Student: The target is probable tRNA sulfurtransferase, THUMP domain, from Streptococcus agalactiae serotype V.

Target sequence: HEVAESLKEIFGIQAFSPSFKVEKNVDTLVKAVQEIMTSVYKDGMTFKITAKRSDHSFELDSRALNHTLGDAVFSVLPNIKAQMKQPDINLKVEIRDEAAYISYED

Starting nanobody: ELQLVESGGGLVQAGGSLTVSCAASGRTSDILIMGWSRQAPGKERELVAVILAGGLTSYADTVKGRFTISRDNAKNTLYLQMNSLKPEDTAMYYCAARTRRNRDRTYWGQGTQVTVSG

Modelled complex:
């Protein structure tokens, strides 16, 4: 039994949040964010969009991405509330050279 | 109420391929997200792949390029095609879903065992 407890400490708790690969264009990002949020949302949850770019040539900068994608969420979930500290859903959006990636944490 | 039943598990040699299936019955038109999780002996359950109603997919890093999730809406069946199998893929594979009508609940199947020897 002590060996089993030690193995849990050694291996740790494995956590996995889905990362969705999408094409790098604003319309596709909007639709993907809307579908992901409607799929994971439960009444009363709050959200935040956290966008960043490793590809600085993308059409929108991080601030514009946050604004655009946040508006897209409100358009499909009009009663949702944004919360910058400890949101229930932190939707992370990363623009890379090869694609965009969207993931979330509860 | 939605029910999920997995099948297709078995013993396969390393490097081989296997497809597992999950038959959904009941109120299946209400499904928002489906996916596969797995649990190996002595480990926590981990998410392997998900597919959204609109077709967006996501994979764990450990299976990317080897596994493909797909869904046949006409048959209400979810698939996981597993290629280039490794002994570390040995696990009980569980089908999971969430529905629009009951967003507070994840529905789980009973699992199907996949054992990779070699």
């Amino acid at each position: 039994h002590e060996v089993a407890e030690s193995l849990k400490e050694i291996f740790g708790i494995q956590a996995f949040s889905p990362s969705f690969k999408v094409e790098k264009n604003v319309d596709t990002l909007v639709k993907a964010v809307q579908e992901i949020m409607t799929s994971v949302y439960k009444d009363g949850m709050t959200f935040k969009i956290t966008a960043k770019r490793s590809d600085h040539s993308f059409e929108l900068d991080s601030r514009a991405l946050n604004h655009t994608l946040g508006d897209a969420v409100f358009s499909v979930l009009p009663n949702i509330k944004a919360q910058m500290k400890q949101p229930d859903i932190n939707l992370k959006v990363e623009i890379r050279d090869e694609a965009a990636y969207i993931s979330y944490e509860d | 109420e939605l029910q999920l039943v997995e099948s297709g598990g078995g013993l396969v040699q390393a490097g081989g391929s296997l497809t597992v299936s999950c038959a959904a019955s009941g109120r299946t038109s209400d499904i928002l997200i489906m996916g596969w999780s797995r649990q190996a002996p002595g480990k926590e359950r981990e998410l392997v792949a998900v597919i959204l109603a609109g077709g967006l997919t996501s994979y764990a890093d450990t299976v990317k390029g080897r596994f493909t999730i797909s869904r046949d809406n006409a048959k209400n069946t979810l698939y996981l095609q597993m290629n280039s199998l490794k002994p570390e893929d040995t696990a009980m594979y569980y089908c999971a879903a969430r529905t629009r009508r009951n967003r507070d609940r994840t529905y789980w199947g009973q699992g199907t065992q996949v054992t990779v020897s070699g």

All structures and binding outcomes here are computed, and none has been measured.

Numbering each chain sequentially, do tyrosine in place of the binder's Leu56 and leucine in place of its Ser58 strengthen its hold?

Tutor: No, predicted binding gets much weaker. In the starting binder's CDR2 loop, Leu56 rests against target Phe20, Ala32 and Ile36, while Ser58 touches target Pro18 and Phe20 and hydrogen-bonds to the Ser19 backbone. This candidate cannot be placed reliably, so explanations are inferences: tyrosine may fit poorly, and leucine lacks serine's hydroxyl.

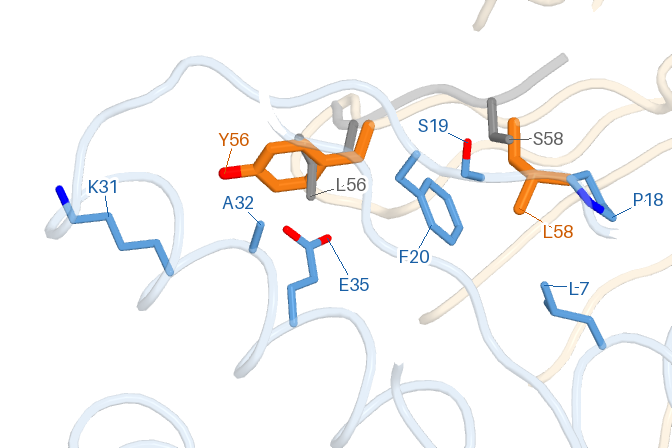
Tyrosine replaces Leu56 and leucine replaces Ser58 near target Ser19, Phe20 and Ala32, with old side chains gray, new ones orange and target residues blue. Here and below, any dashes link polar atoms that lie close in one sampled model; the text follows the consensus of the predictions, so the two can differ.

Student: Will alanine in place of Gly55 and arginine in place of Tyr59 make it bind worse?

Tutor: Yes, it is predicted to be worse. The original residues only graze target Glu35 and Phe16, respectively, and the new arrangement is uncertain, so contacts do not explain the loss.

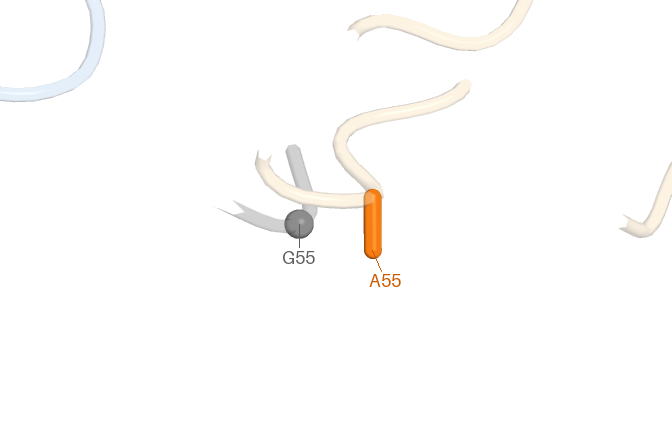
Alanine replaces Gly55, with no target residue close enough to draw.

Student: How do you rate isoleucine in place of Val50 with histidine in place of Leu52?

Tutor: Very harmful, by prediction. Both original residues lean on target Phe20, and Leu52 also meets target Glu35 and Ile36. No dependable pose emerges. Polar histidine may suit this largely greasy patch badly, or isoleucine may crowd it.

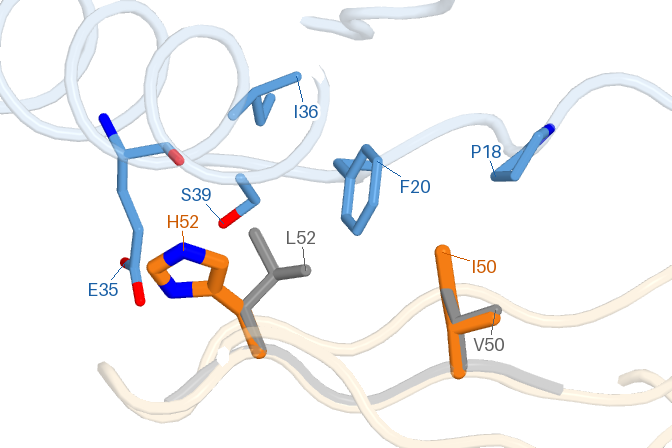
Isoleucine replaces Val50 and histidine replaces Leu52, overlaid on the earlier pose near target Phe20, Glu35 and Ile36.

Student: Does the candidate with histidine in place of Leu56 and phenylalanine in place of Tyr59 hold on more tightly?

Tutor: Seemingly not; its predicted grip loosens greatly, and its position is unclear. Histidine may be a poor substitute for leucine against target Phe20 and Ile36, though removing the binder's Tyr59 hydroxyl could also matter.

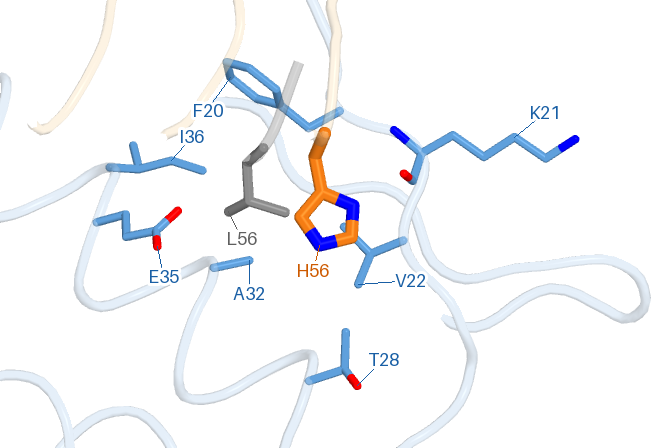
Histidine replaces Leu56 near target Phe20, Ala32 and Ile36.

Student: Is binding lower or higher with arginine in place of Gly54 and tryptophan in place of Arg98?

Tutor: Lower, as modelled, with no trustworthy pose. The Gly54 backbone hydrogen-bonds to target Glu35, and Arg98, in CDR3, lies near the like-charged target Lys42. Any relief of that repulsion may be outweighed by tryptophan's bulk or by losing glycine's backbone freedom.

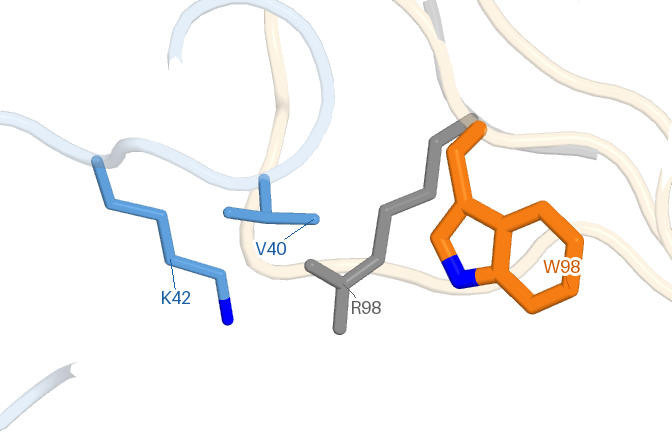
Tryptophan replaces Arg98, overlaid on the earlier pose near target Val40 and Lys42.

Student: Compared with the current lead, still the starting design, has binding improved with lysine in place of Leu32 and threonine in place of Leu52?

Tutor: No, predicted binding has declined sharply. Leu32, in CDR1, lies against target Ser39, and Leu52 bridges target Phe20 and the neighbouring helix. The new contacts are unresolved, but a charged and a small polar residue probably pack less well than two leucines.

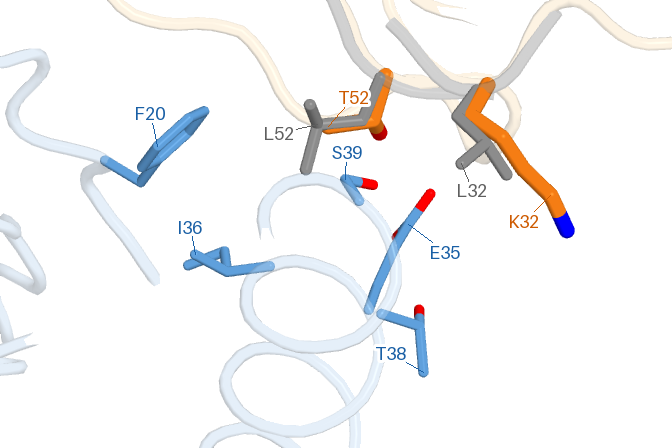
Lysine replaces Leu32 and threonine replaces Leu52, overlaid on the earlier pose near target Phe20, Ile36 and Ser39.

Student: Do lysine in place of Leu52 and tyrosine in place of Arg98 strengthen the hold?

Tutor: No, computed binding gets far weaker, without a settled pose. Burying lysine's charge against target Phe20 and Ile36 could be costly, though tyrosine's effect near target Lys42 cannot be separated out.

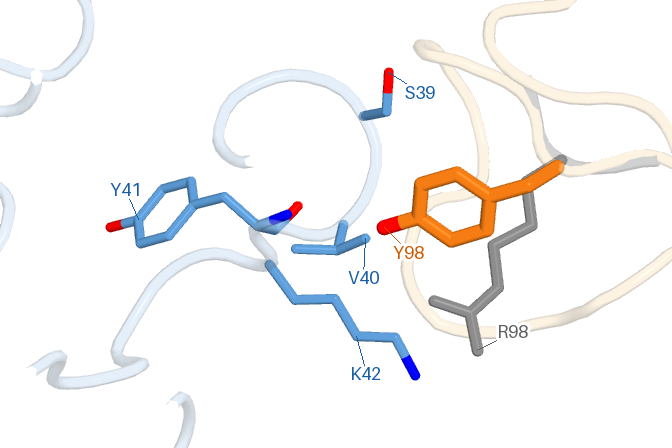
Tyrosine replaces Arg98, overlaid on the earlier pose near target Ser39 and Lys42.

Student: Is the candidate with glycine in place of Leu52 and glutamate in place of Asp104 going to bind worse?

Tutor: Yes, it is expected to be far worse. Asp104 only brushes target Lys42, and glutamate keeps its charge. Although the geometry is uncertain, losing leucine's packing against target Phe20 and the helix seems the likelier cause.

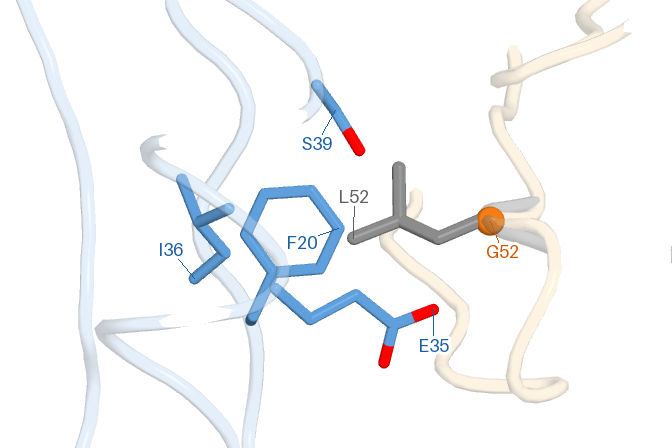
Glycine replaces Leu52, overlaid on the earlier pose near target Phe20, Glu35 and Ile36.

Student: Rate arginine in place of Gly54 with valine in place of Leu56.

Tutor: Most likely very harmful, the prediction says, and it offers no firm placement. Arginine may distort the backbone that bonds to target Glu35, while valine, branched close to its backbone, may sit awkwardly by target Phe20.

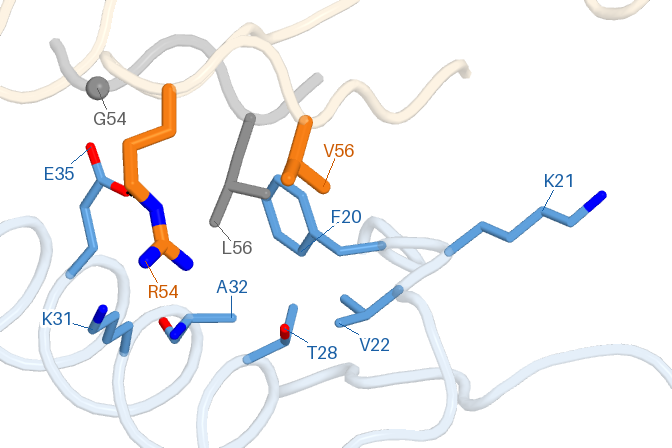
Arginine replaces Gly54 and valine replaces Leu56 near target Phe20, Ala32 and Glu35.

Student: Do phenylalanine in place of Leu56 and leucine in place of Asp104 give a tighter hold?

Tutor: Seemingly not; the predicted grip stays similar, so the current lead stands. The binder shifts, and Phe56 gives up target Phe20 and Ile36 for Val22, Thr28, Lys31 and Glu35, retaining Ala32. Leu104 rests against target Lys42. Binder Leu47 and Trp108 reach target Phe11, while binder Leu32 leaves target Ser39. Gains and losses may cancel.

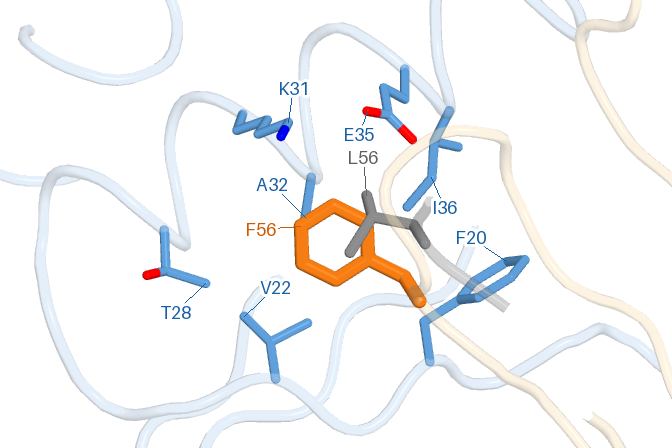
Phenylalanine replaces Leu56 near target Val22, Thr28, Lys31 and Ala32.

Student: Is binding lower or higher with proline in place of Leu56 and leucine in place of Asp104?

Tutor: Higher, by prediction, and both edits enter the current lead. In a shifted pose, Pro56 nestles against target Phe20 and Val22, and binder Thr57 gains a backbone-to-backbone hydrogen bond with target Lys21. Binder Leu104 meets target Lys42, while binder Leu32 and Leu52 add target Thr38 and Ala32, respectively. Proline's rigid ring may shape the loop for pairing with the target strand. The previous candidate also has Leu104, so proline appears preferable to phenylalanine, but Leu104's own contribution is unknown.

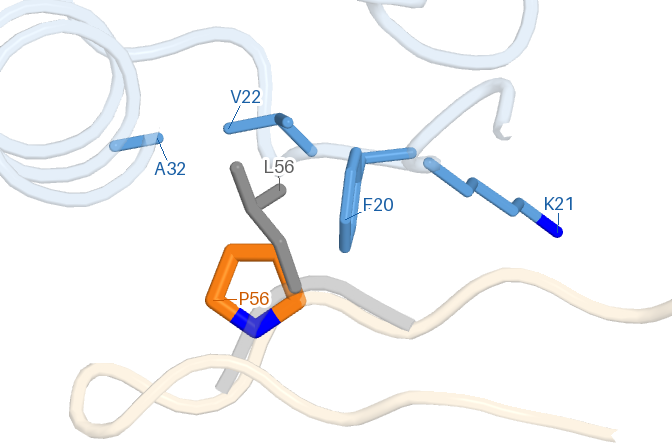
Proline replaces Leu56 near target Phe20, Lys21 and Val22, with the old binder overlaid on the new pose.

Student: Against that lead, has binding improved with histidine in place of Gly54 and isoleucine in place of Pro56?

Tutor: No, modelled binding has dropped steeply, leaving the pose in doubt. Glycine and proline both have unusual backbone preferences, so replacing them may undo the loop shape that meets target Glu35, Phe20 and Val22.

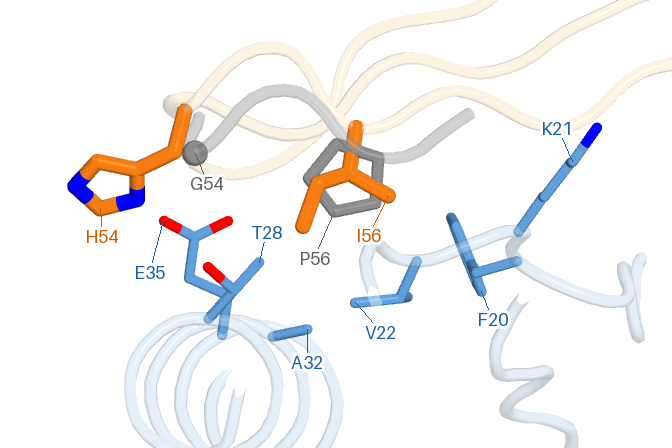
Histidine replaces Gly54 and isoleucine replaces Pro56 near target Phe20, Val22 and Glu35.

Student: Do valine in place of Leu32 and valine in place of Thr106 strengthen binding?

Tutor: No, predicted binding weakens. Val32 keeps target Thr38 but exchanges Ser39 for Glu35, and position 106 moves from target Ile10 to Phe11. Binder Arg103 loses its hydrogen bond to the target Thr38 backbone, which may contribute.

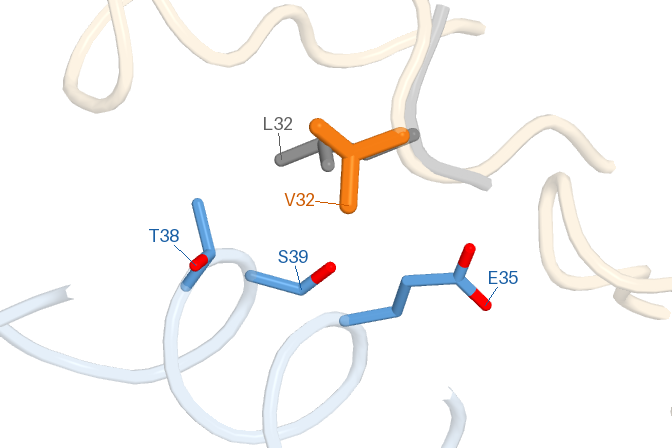
Valine replaces Leu32 near target Glu35, Thr38 and Ser39.

Student: Will glutamate in place of Leu32 and tryptophan in place of Pro56 make it bind worse?

Tutor: Yes, far worse in the prediction, with no clear binding mode. Glutamate could be repelled by target Glu35, and tryptophan may overfill proline's spot beside target Phe20 and Val22.

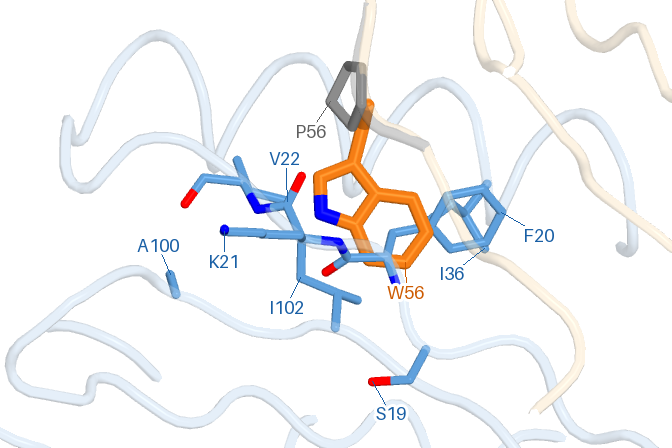
Tryptophan replaces Pro56, overlaid on the earlier pose near target Phe20, Lys21 and Val22.

Student: How would you rate glutamine in place of Leu32 with leucine in place of Ala96?

Tutor: Most likely harmful, as computed. Gln32 hydrogen-bonds to target Thr38 and still touches Ser39, while position 96 has no lasting target contact either way. However, binder Leu52 loses target Ala32, binder Arg98 loses its bond to the target Ser39 backbone, and binder Arg103 stops packing against target Thr38. Either edit might be displacing these neighbours.

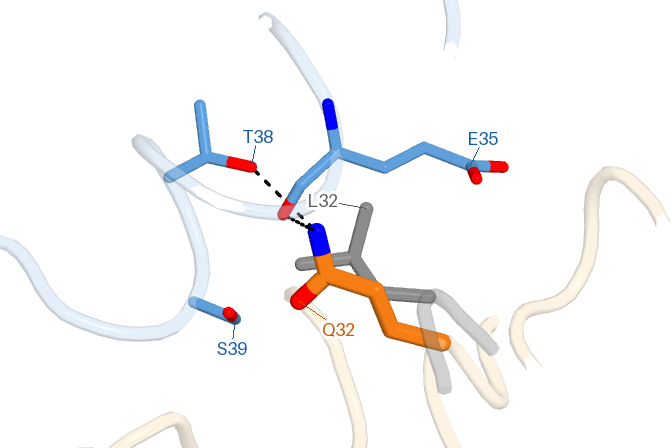
Glutamine replaces Leu32 near target Glu35, Thr38 and Ser39.

Student: Does the candidate with leucine in place of Pro56 and isoleucine in place of Arg98 hold more tightly?

Tutor: Seemingly not; its modelled grip loosens greatly, and its placement is unreliable. Restoring leucine may undo the fit along target Phe20 and Val22, while isoleucine may forfeit arginine's hydrogen bond to target Ser39.

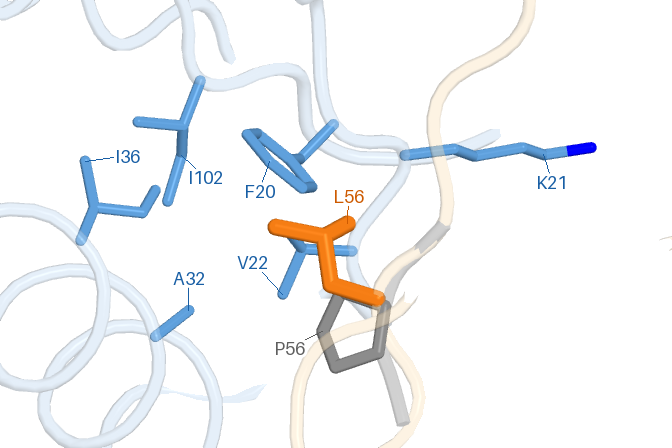
Leucine replaces Pro56, overlaid on the earlier pose near target Phe20, Val22 and Ile36.

Student: Is binding lower or higher with proline in place of Val50 and glutamate in place of Thr106?

Tutor: Predicted binding is higher, and both edits join the current lead. Pro50 keeps target Phe20 and adds Pro18. Where threonine touches target Ile10, Glu106 lies against target Phe11 and hydrogen-bonds to its backbone. Binder Leu32 also gains target Glu35, and binder Glu44 gains target Ile13. Proline's compact ring and glutamate's longer reach could both help.

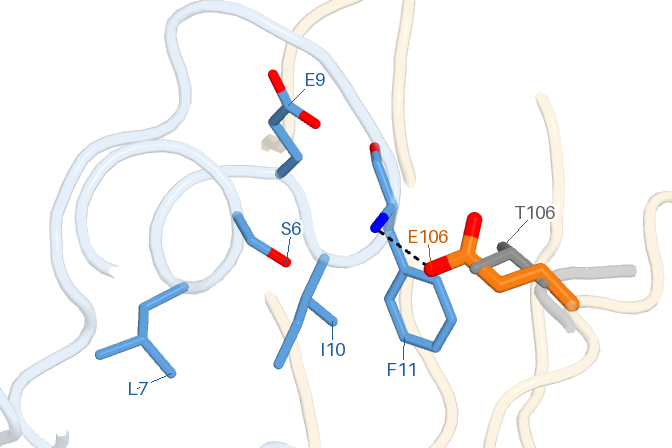
Glutamate replaces Thr106 near target Ile10 and Phe11.

Student: Which design is best overall, and what does this target want?

Tutor: The best carries Pro50, Pro56, Leu104 and Glu106. It is predicted to bind far better than the start, with moderate confidence in its interface.

Final sequence: ELQLVESGGGLVQAGGSLTVSCAASGRTSDILIMGWSRQAPGKERELVAPILAGGPTSYADTVKGRFTISRDNAKNTLYLQMNSLKPEDTAMYYCAARTRRNRLREYWGQGTQVTVSG

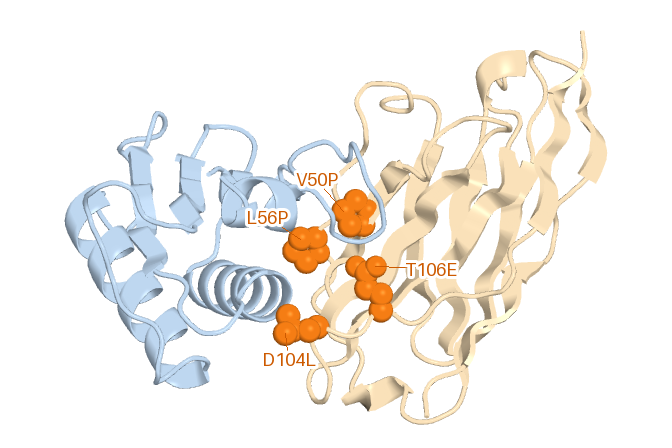
The final complex shows the target in pale blue, the binder in pale orange and the changed side chains as orange spheres.

Tutor: The predictions favor compact nonpolar residues around target Phe20: prolines at binder positions 50 and 56, and leucine at 52. They favor keeping binder Gly54, Thr57 and Ser58, which hydrogen-bond to target Glu35, Lys21 and Ser19, respectively.

At the target helix and just beyond, they favor binder Leu32 and Leu104 for packing, with Arg98 and Arg103 bonding to the target backbone. Target Phe11 is met by hydrophobic binder residues, including Ile33, Leu47 and Trp108, and its backbone by binder Ser37 and Glu106.

They argue against polar residues or glycine at binder position 52, large side chains at 54, replacing proline at 56, and shorter or polar residues at 32. Because edits come in pairs, each single-position preference remains an inference.